# An antibody Fv against a DUF86 protein

Our starting design was an antibody Fv, modelled with its loops lying across the helices of a DUF86 domain-containing protein from Acidobacteriota. Every structure and outcome here was computed rather than measured.

Target sequence: MAREELYLQDIIEAANTIEHFLKDVSKEEFLASELLRSAVLHKLTIIGEAAARISNDLKSCYPNVE

Starting design: VH: EVQLVESGGGLVKPGGSLRLSCAASGYTSNIVPMHWVRQAPGKGLEWIGYIYPSSGATHYNEKFKTRFTISVDKAKNSAYLQMNSLRAEDTAVYYCTRETIYYSALAYWGQGTLVTVSS VL: DIQMTQSPSSLSASVGDRVTITCRASEDIYRKLAWYQQKPGKVPKLLIYDASNLQTGVPSRFSGTGSGTDYTLTISSLQPEDVATYFCQQSRSDSWTFGQGTKLEIK

Predicted starting complex, target first:
């Protein structure tokens, strides 16, 4: 479905952005940066929401499949 | 709590243009589509289209796609309906509506804004 | 576009009656079907999503069933406050469509 494509594209873009944000960033640098932690959390939230939407859309189409 | 408030309705002459606004407040997400729906006086509901705010992708009822444009300003949590070449049959209450992150149905509705197209 | 045909167009029933309203899609919509209630002078309100799921705050006398092309909204015991127009709506395609509506009145 075209809608699932939109959600998947957002997941991929958010994941790639997180990878870019964290490139060559140490644990200590990450923990010291509220800006970076907030940016990563925002992208993780997008991933979680898009994944949940795909799962729920699939479940609603096929209520008898476990 | 999601709230939607439409504005920009009013009287316009045939052939004119009007831009409606929808301000969203409460929990908002760029992956939840925003829709426009209209209802002519005494008539049923008519779906106009939606926008996916993250990418700006739009989908329209074929009836409207040459005259109406949906857009979003993510910074303002707002969606817009640009209506051009208006006709008398476009007279209606225009609703802004929104899905949830859980299901594809119009869970949230604004109060609507009246557009009257008359000479 | 997927056409949604609602029936009946209007009906009158008595308080306590079991009321059914049907909605037929022109093709399989895979249970992507919602029901809305619009009371006179009010904005529409979501009752049921995904054919059979009751929206939060909707009385349990409302229920939905169906699959494929045929869907039904049931009010198990009609109450005076259920006077409204009811709409079905499919979300299977990217071009959403509403049924024409069913006006429900109390005798």
């Amino acid at each position: 479905m075209a809608r699932e494509e939109l959600y998947l594209q957002d997941i991929i873009e958010a994941a790639n952005t997180i990878e870019h944000f964290l490139k060559d960033v140490s644990k200590e640098e990450f923990l010291a940066s509220e800006l970076l932690r907030s940016a990563v959390l925002h992208k993780l939230t997008i991933i979680g929401e898009a994944a949940a939407r795909i799962s729920n859309d699939l479940k609603s189409c096929y209520p008898n499949v476990e | 709590e999601v709230q939607l408030v439409e504005s920009g309705g009013g009287l316009v002459k045939p052939g004119g243009s009007l831009r409606l606004s929808c301000a969203a407040s409460g929990y908002t997400s760029n992956i939840v589509p925003m829709h426009w729906v209209r209802q002519a006086p005494g008539k049923g509901l008519e779906w106009i289209g939606y926008i996916y705010p993250s990418s700006g992708a739009t989908h329209y009822n074929e009836k409207f796609k040459t005259r109406f444009t949906i857009s979003v300003d993510k910074a303002k949590n707002s969606a817009y309906l640009q209506m051009n070449s208006l006709r008398a049959e476009d007279t209606a209450v225009y609703y802004c509506t929104r899905e949830t992150i859980y299901y594809s149905a119009l869970a949230y509705w604004g109060q609507g804004t009246l557009v009257t197209v008359s000479s | 576009d997927i056409q949604m045909t609602q029936s009946p167009s209007s009906l009158s029933a008595s308080v306590g009656d079991r009321v059914t309203i049907t909605c037929r899609a022109s093709e399989d919509i895979y249970r992507k079907l919602a029901w809305y209630q619009q009371k006179p002078g009010k904005v529409p309100k979501l009752l049921i999503y995904d054919a059979s799921n009751l929206q939060t705050g909707v009385p349990s006398r409302f229920s939905g069933t169906g699959s494929g092309t045929d869907y039904t909204l049931t009010i198990s015991s009609l109450q005076p406050e259920d006077v409204a127009t009811y709409f079905c709506q499919q979300s299977r395609s990217d071009s959403w469509t509403f049924g024409q509506g069913t006006k429900l009145e109390i005798k």

The prefixes H: and L: mark the binder's heavy and light chains, each numbered sequentially. Unprefixed residues belong to the target.

In CDR-H1, H:Tyr27 and H:Ser29 hydrogen-bonded to Glu49, while H:Ile31 rested against Glu49 and Ala50. In CDR-H2, H:Tyr52 covered Leu6 and Tyr7 and, like H:Ser54, hydrogen-bonded to Asp10. CDR-H3 engaged Arg3, Arg53 and Asn56, with H:Glu99 forming salt bridges to the arginines. The light chain reached Asp57, Ser60, Cys61 and Pro63.

## Variant 1

H:Thr100Trp + H:Tyr103Trp + L:Arg31Thr reduced predicted binding. In the parent sequence, the best design so far, H:Thr100 bonded to Arg53 through its backbone, H:Tyr103 grazed that arginine, and L:Arg31 lay against Pro63. The tryptophans may have crowded CDR-H3, but no reliable model emerged to check this.

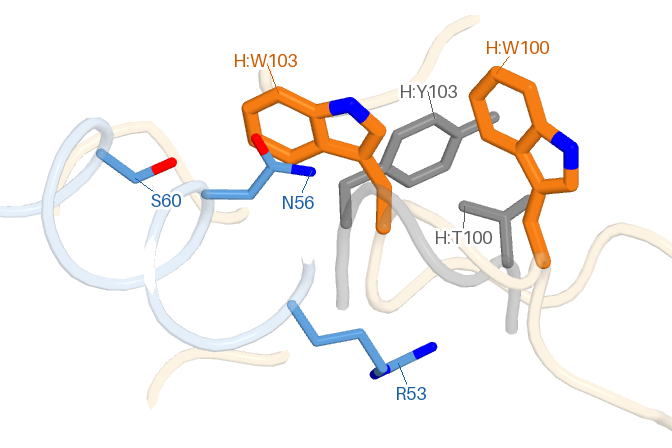
H:Tyr103Trp and H:Thr100Trp near Arg53, Asn56 and Ser60, with old side chains gray, new ones orange and target residues blue. Each close-up shows one of several predicted models, with close polar atoms joined by dashes; the text goes by what most predictions agree on, which may be fewer bonds.

## Variant 2

With H:Ile31Val + L:Lys32Tyr, predicted affinity fell. Valine trimmed the side chain facing Glu49 and Ala50. Tyrosine removed the charge behind L:Lys32's salt bridge to Asp57, a plausible cost, although the placement was too uncertain to blame either substitution.

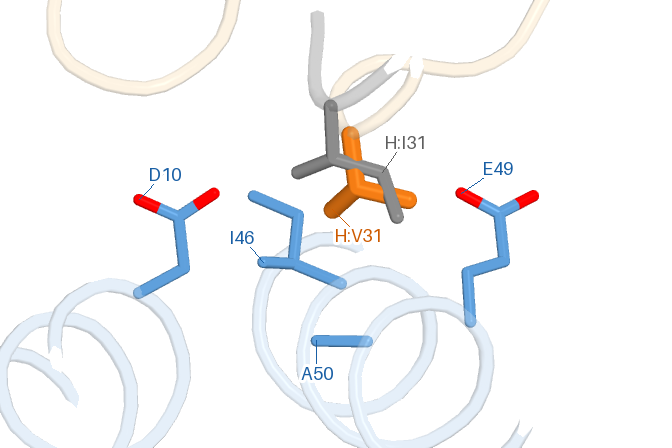
H:Ile31Val beside Asp10, Ile46, Glu49 and Ala50.

## Variant 3

H:Thr100Asn + H:Ile101Leu + H:Tyr103Gln left predicted binding essentially unchanged. H:Asn100 kept the backbone hydrogen bond to Arg53, H:Leu101 added another, and H:Gln103 stayed peripheral. H:Tyr102 settled against Ala52, while H:Ser104 lost its bond to Arg53. Gains and losses perhaps cancelled, and we kept the parent sequence.

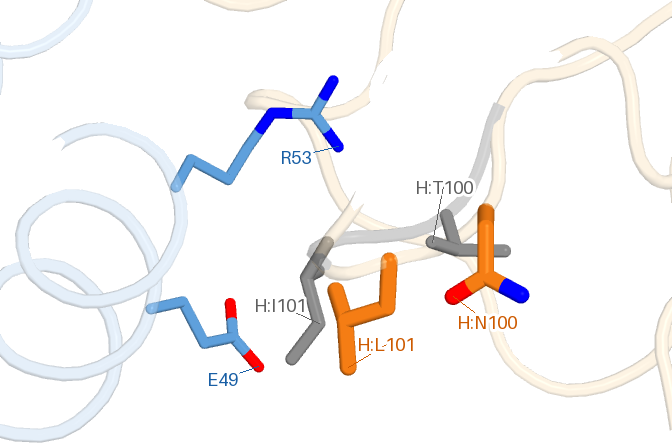
H:Ile101Leu and H:Thr100Asn with Glu49 and Arg53.

## Variant 4

Predicted binding was reduced by H:Tyr52Leu + H:Tyr103Gln, and the complex could not be modelled with confidence. The glutamine had just been tolerated, so suspicion fell on the leucine, which could not reproduce H:Tyr52's hydrogen bond to Asp10.

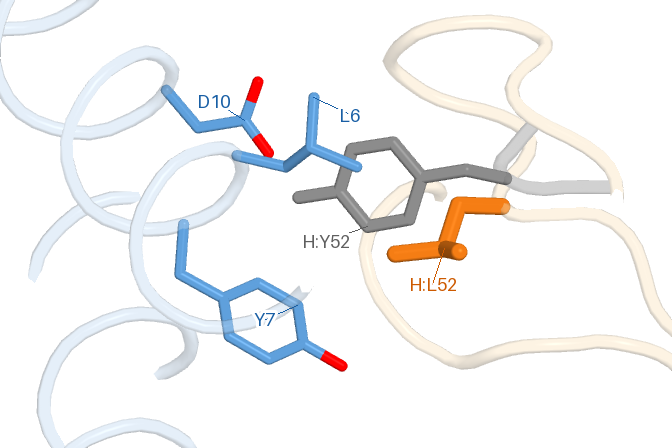
H:Tyr52Leu facing Leu6, Tyr7 and Asp10.

## Variant 5

H:Tyr27His + H:Ile31Leu + L:Lys32Leu lowered predicted affinity. Together they shortened a hydrogen-bond donor to Glu49, reshaped the side chain against Ala50, and removed the charge paired with Asp57. Without a dependable structure, we could not separate those effects.

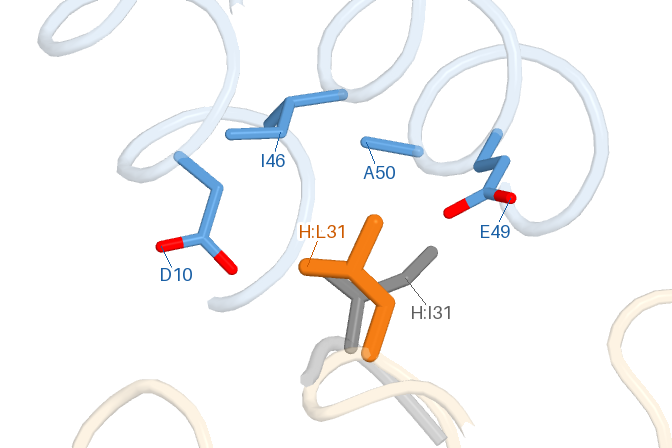
H:Ile31Leu among Asp10, Ile46, Glu49 and Ala50.

## Variant 6

After H:Ser55Thr + H:Tyr103His, predicted binding was about the same. H:Thr55 brushed Gln9 as well as Leu6, and H:His103 skimmed Arg53 as the tyrosine had. Such marginal contacts probably contributed little either way, and the parent sequence stood.

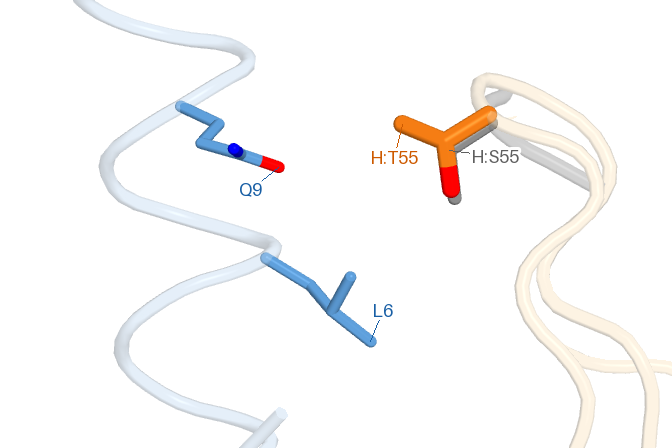
H:Ser55Thr near Leu6 and Gln9.

## Variant 7

H:Tyr52Asp + H:Ile101Leu made little difference to predicted affinity. H:Asp52 still touched Leu6, but gave up Tyr7 and put a negative charge beside Asp10. Hydrogen bonds disappeared from H:Tyr52 and H:Ser54 to Asp10, H:Tyr27 to Glu49, and H:Ser104 to Arg3.

Meanwhile, H:Leu101 pressed against Glu49, and H:Asn30 bonded to Glu49 and met Ile46. That rearrangement may have offset the losses. We kept the parent sequence.

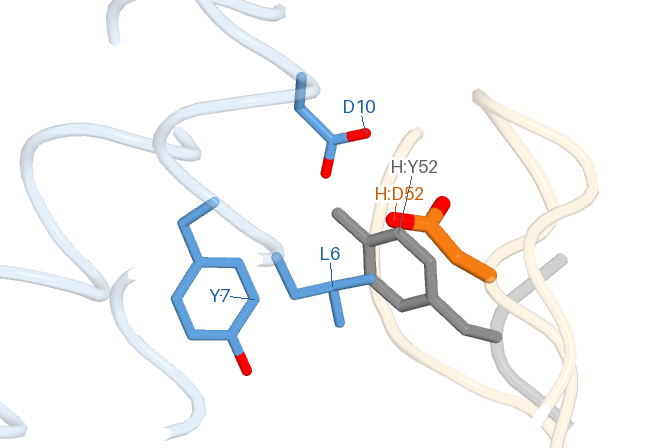
H:Tyr52Asp opposite Leu6, Tyr7 and Asp10.

## Variant 8

Predicted affinity fell with H:Tyr27Pro + L:Arg31Asp. Proline could not supply the tyrosine's hydrogen bond to Glu49, and aspartate replaced the long, positive side chain lying on Pro63. Either might have mattered, since the prediction found no convincing arrangement.

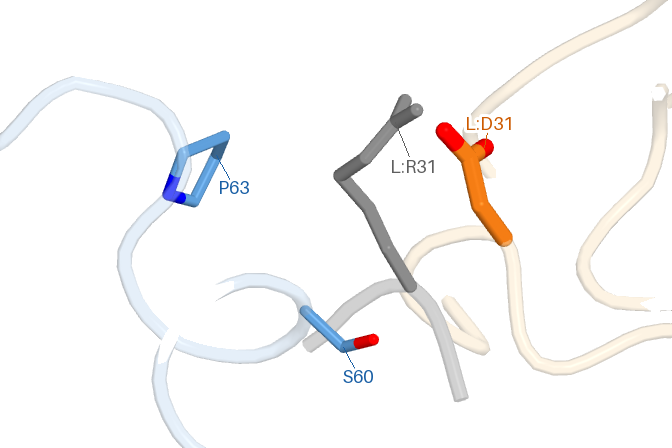
L:Arg31Asp near Ser60 and Pro63.

## Variant 9

H:Pro33Phe + H:Tyr102Asp improved predicted binding. Where the CDR-H1 proline had only grazed Arg3 and Arg53, phenylalanine packed against Arg3, Leu6 and Tyr7, and H:Ala57 also met Leu6. H:Asp102 retained the backbone bond to Asn56.

An aromatic ring suits this patch, since it can lie against leucine, tyrosine and arginine alike. That probably helped, although the aspartate may have contributed. This variant became the parent sequence.

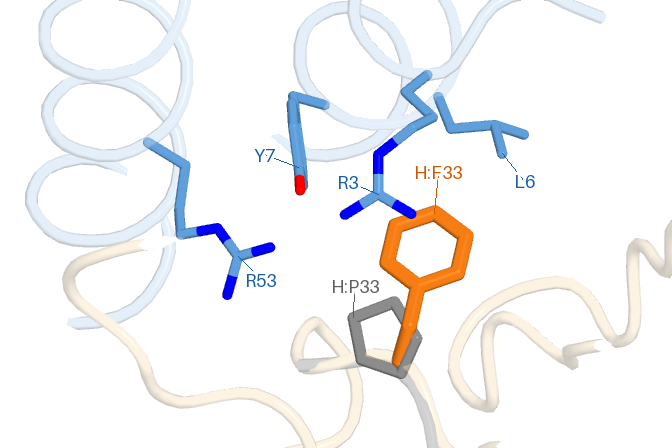
H:Pro33Phe with Arg3, Leu6, Tyr7 and Arg53.

## Variant 10

With H:Tyr52Val + H:Ile101Phe, predicted affinity fell sharply. Valine lacked both the ring that covered Leu6 and Tyr7 and the hydroxyl that reached Asp10. Phenylalanine added bulk where H:Ile101 now rested on Glu49. No trustworthy model showed which mattered more.

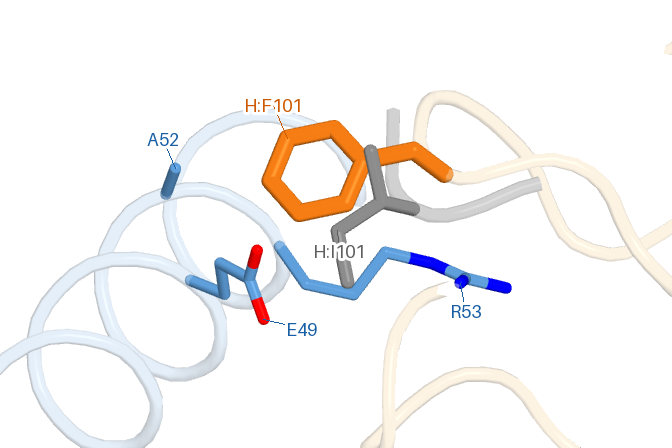
H:Ile101Phe near Glu49, Ala52 and Arg53.

## Variant 11

H:Phe33Asn + H:Tyr50Leu + L:Arg92Glu greatly reduced predicted binding, leaving the Fv's position uncertain. H:Tyr50 had only brushed Arg3, and L:Arg92 had only brushed Cys61. Trading H:Phe33's broad packing surface for a small polar group therefore seemed the likeliest cause, though it was not tested alone.

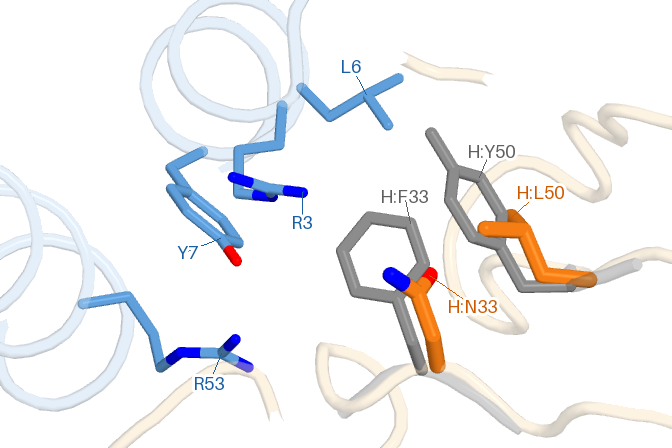
H:Phe33Asn and H:Tyr50Leu with Arg3, Leu6, Tyr7 and Arg53.

## Variant 12

A large drop in predicted affinity followed H:Tyr52Met + H:Thr100Lys. Methionine offered no hydroxyl for Asp10, and lysine brought positive charge to a position that bonded to Arg53. Repulsion was plausible, but there was no firm structure to inspect.

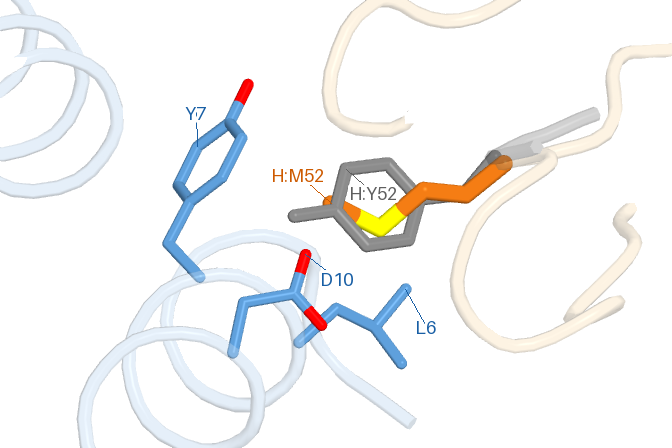
H:Tyr52Met beside Leu6, Tyr7 and Asp10.

## Variant 13

Predicted affinity rose with H:Ala57Pro + H:Ser104Thr. Proline kept alanine's contact with Leu6, while threonine kept serine's hydrogen bond to Arg53 but dropped the one to Arg3. H:Phe33 also slipped off Leu6, and H:Thr100 lost its bond to Arg53.

The contacts thus did not explain the gain. Perhaps the more constrained residues steadied their loops. Both substitutions entered the parent sequence.

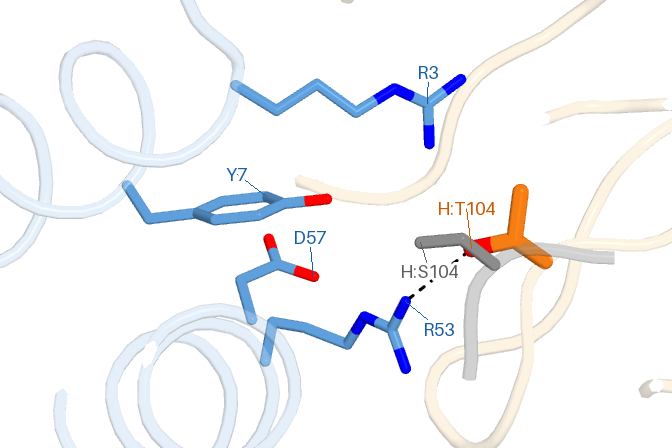
H:Ser104Thr among Arg3, Tyr7, Arg53 and Asp57.

## Variant 14

Predicted binding was improved by H:Ile31Val + H:Thr100Ser + H:Tyr103Glu. H:Val31 preserved the parent sequence's packing on Asp10, Glu49 and Ala50 and added a backbone hydrogen bond to Arg53. H:Ser100 restored its position's backbone bond to Arg53, and H:Ile101 gained one to Asn56. H:Glu103 only skimmed Arg53, although its charge complemented the arginine's.

Smaller side chains may have let the backbone approach more closely. Notably, the same valine had been part of variant 2, so either its partners or its background mattered. We carried all three substitutions forward.

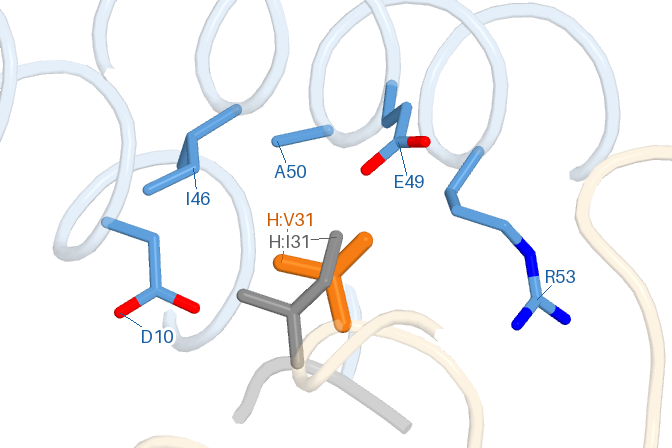
H:Ile31Val with Asp10, Ile46, Glu49, Ala50 and Arg53.

## Variant 15

H:Val32Gly + H:Glu103Tyr + H:Thr104Ser cut predicted affinity steeply. H:Ser104 regained Arg3, H:Phe33 regained Leu6, and H:Tyr103 stayed at the edge of Arg53. However, glycine lost valine's light touch on Arg53, and H:Ile101 lost its bond to Asn56. These small shifts hardly explained so large a drop, but glycine may have loosened CDR-H1.

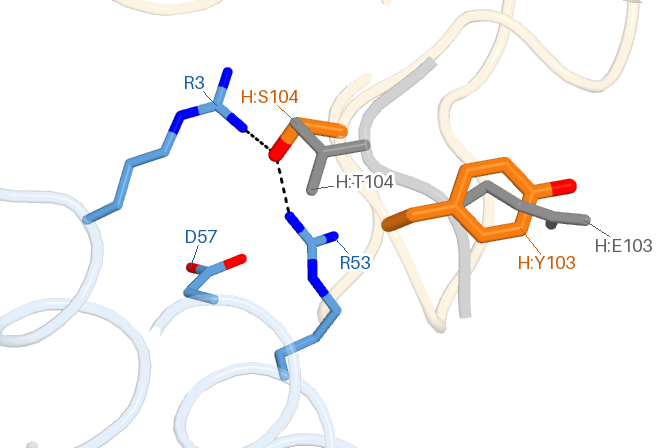
H:Thr104Ser and H:Glu103Tyr near Arg3, Arg53 and Asp57.

## Variant 16

With H:Ser29Tyr + H:Val31Phe, predicted binding was much reduced. H:Tyr29 made no stable contact, and the hydrogen bonds from H:Ser29 and H:Tyr27 to Glu49 vanished. H:Phe31 kept its contacts with Asp10 and Arg53 but left Glu49 and Ala50 for Ile46. H:Phe33 traded Tyr7 for Leu6, and H:Glu99 lost its salt bridge to Arg53. The added rings apparently did not fit this close approach to Glu49.

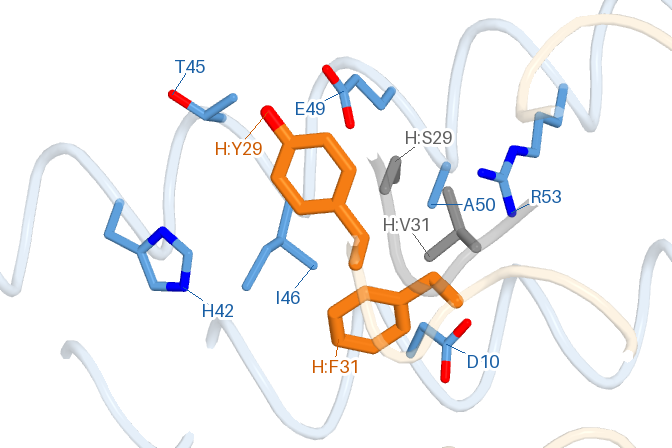
H:Val31Phe and H:Ser29Tyr with Asp10, His42, Thr45, Ile46, Glu49, Ala50 and Arg53.

## Variant 17

Predicted affinity fell a long way with H:Val32Leu + H:Phe33Leu. H:Leu32 packed more fully on Arg53, but H:Leu33 held only Arg3, abandoning Tyr7. H:Val31's bond to Arg53 and H:Glu99's salt bridge to Arg3 also went.

New links from H:Glu103 to Arg53, L:Lys32 to Asp57 and L:Ser91 to Arg3 did not compensate. Leucine was probably a poor stand-in for the ring, although its enlarged neighbour may have shared the blame.

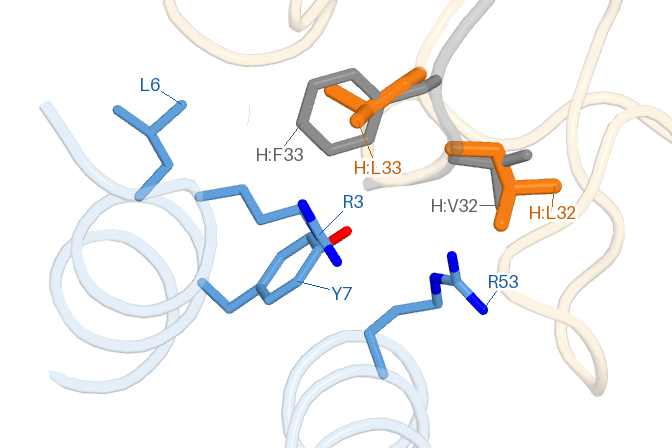
H:Phe33Leu and H:Val32Leu with Arg3, Leu6, Tyr7 and Arg53.

## What this target wants

The best design was variant 14, carrying H:Ile31Val + H:Pro33Phe + H:Ala57Pro + H:Thr100Ser + H:Tyr102Asp + H:Tyr103Glu + H:Ser104Thr. Its predicted binding was far better than the starting design's, with a confidently modelled interface carried by the heavy chain.

Final design: VH: EVQLVESGGGLVKPGGSLRLSCAASGYTSNVVFMHWVRQAPGKGLEWIGYIYPSSGPTHYNEKFKTRFTISVDKAKNSAYLQMNSLRAEDTAVYYCTRESIDETALAYWGQGTLVTVSS VL: DIQMTQSPSSLSASVGDRVTITCRASEDIYRKLAWYQQKPGKVPKLLIYDASNLQTGVPSRFSGTGSGTDYTLTISSLQPEDVATYFCQQSRSDSWTFGQGTKLEIK

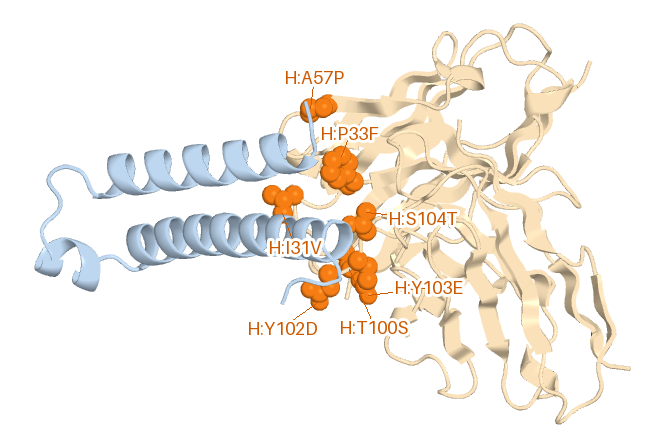
The final complex, with the target pale blue, the binder pale orange and side chains that differ from the start as orange spheres.

Around Arg3, Leu6 and Tyr7, the predictions favored the aromatic rings of H:Phe33 and H:Tyr52, with H:Pro57 against Leu6. The acidic residues drew hydroxyls: H:Tyr52 and H:Ser54 for Asp10, and H:Tyr27 and H:Ser29 for Glu49. Compact H:Val31 fitted against Glu49 and Ala50.

For Arg3 and Arg53, the favored partner was acidic H:Glu99. Arg53 also took hydrogen bonds from H:Thr104 and from the backbones of H:Val31, H:Ser100 and H:Ile101, the last of which reached Asn56 too.

Because substitutions came in groups, the warnings apply to combinations. The predictions disfavored variants with bulky rings at H:29, H:31, H:100 or H:101, lysine at H:100, or nonpolar aliphatic residues at H:52. They also disfavored those that replaced H:Tyr27, H:Val32, H:Phe33, L:Arg31 or L:Lys32.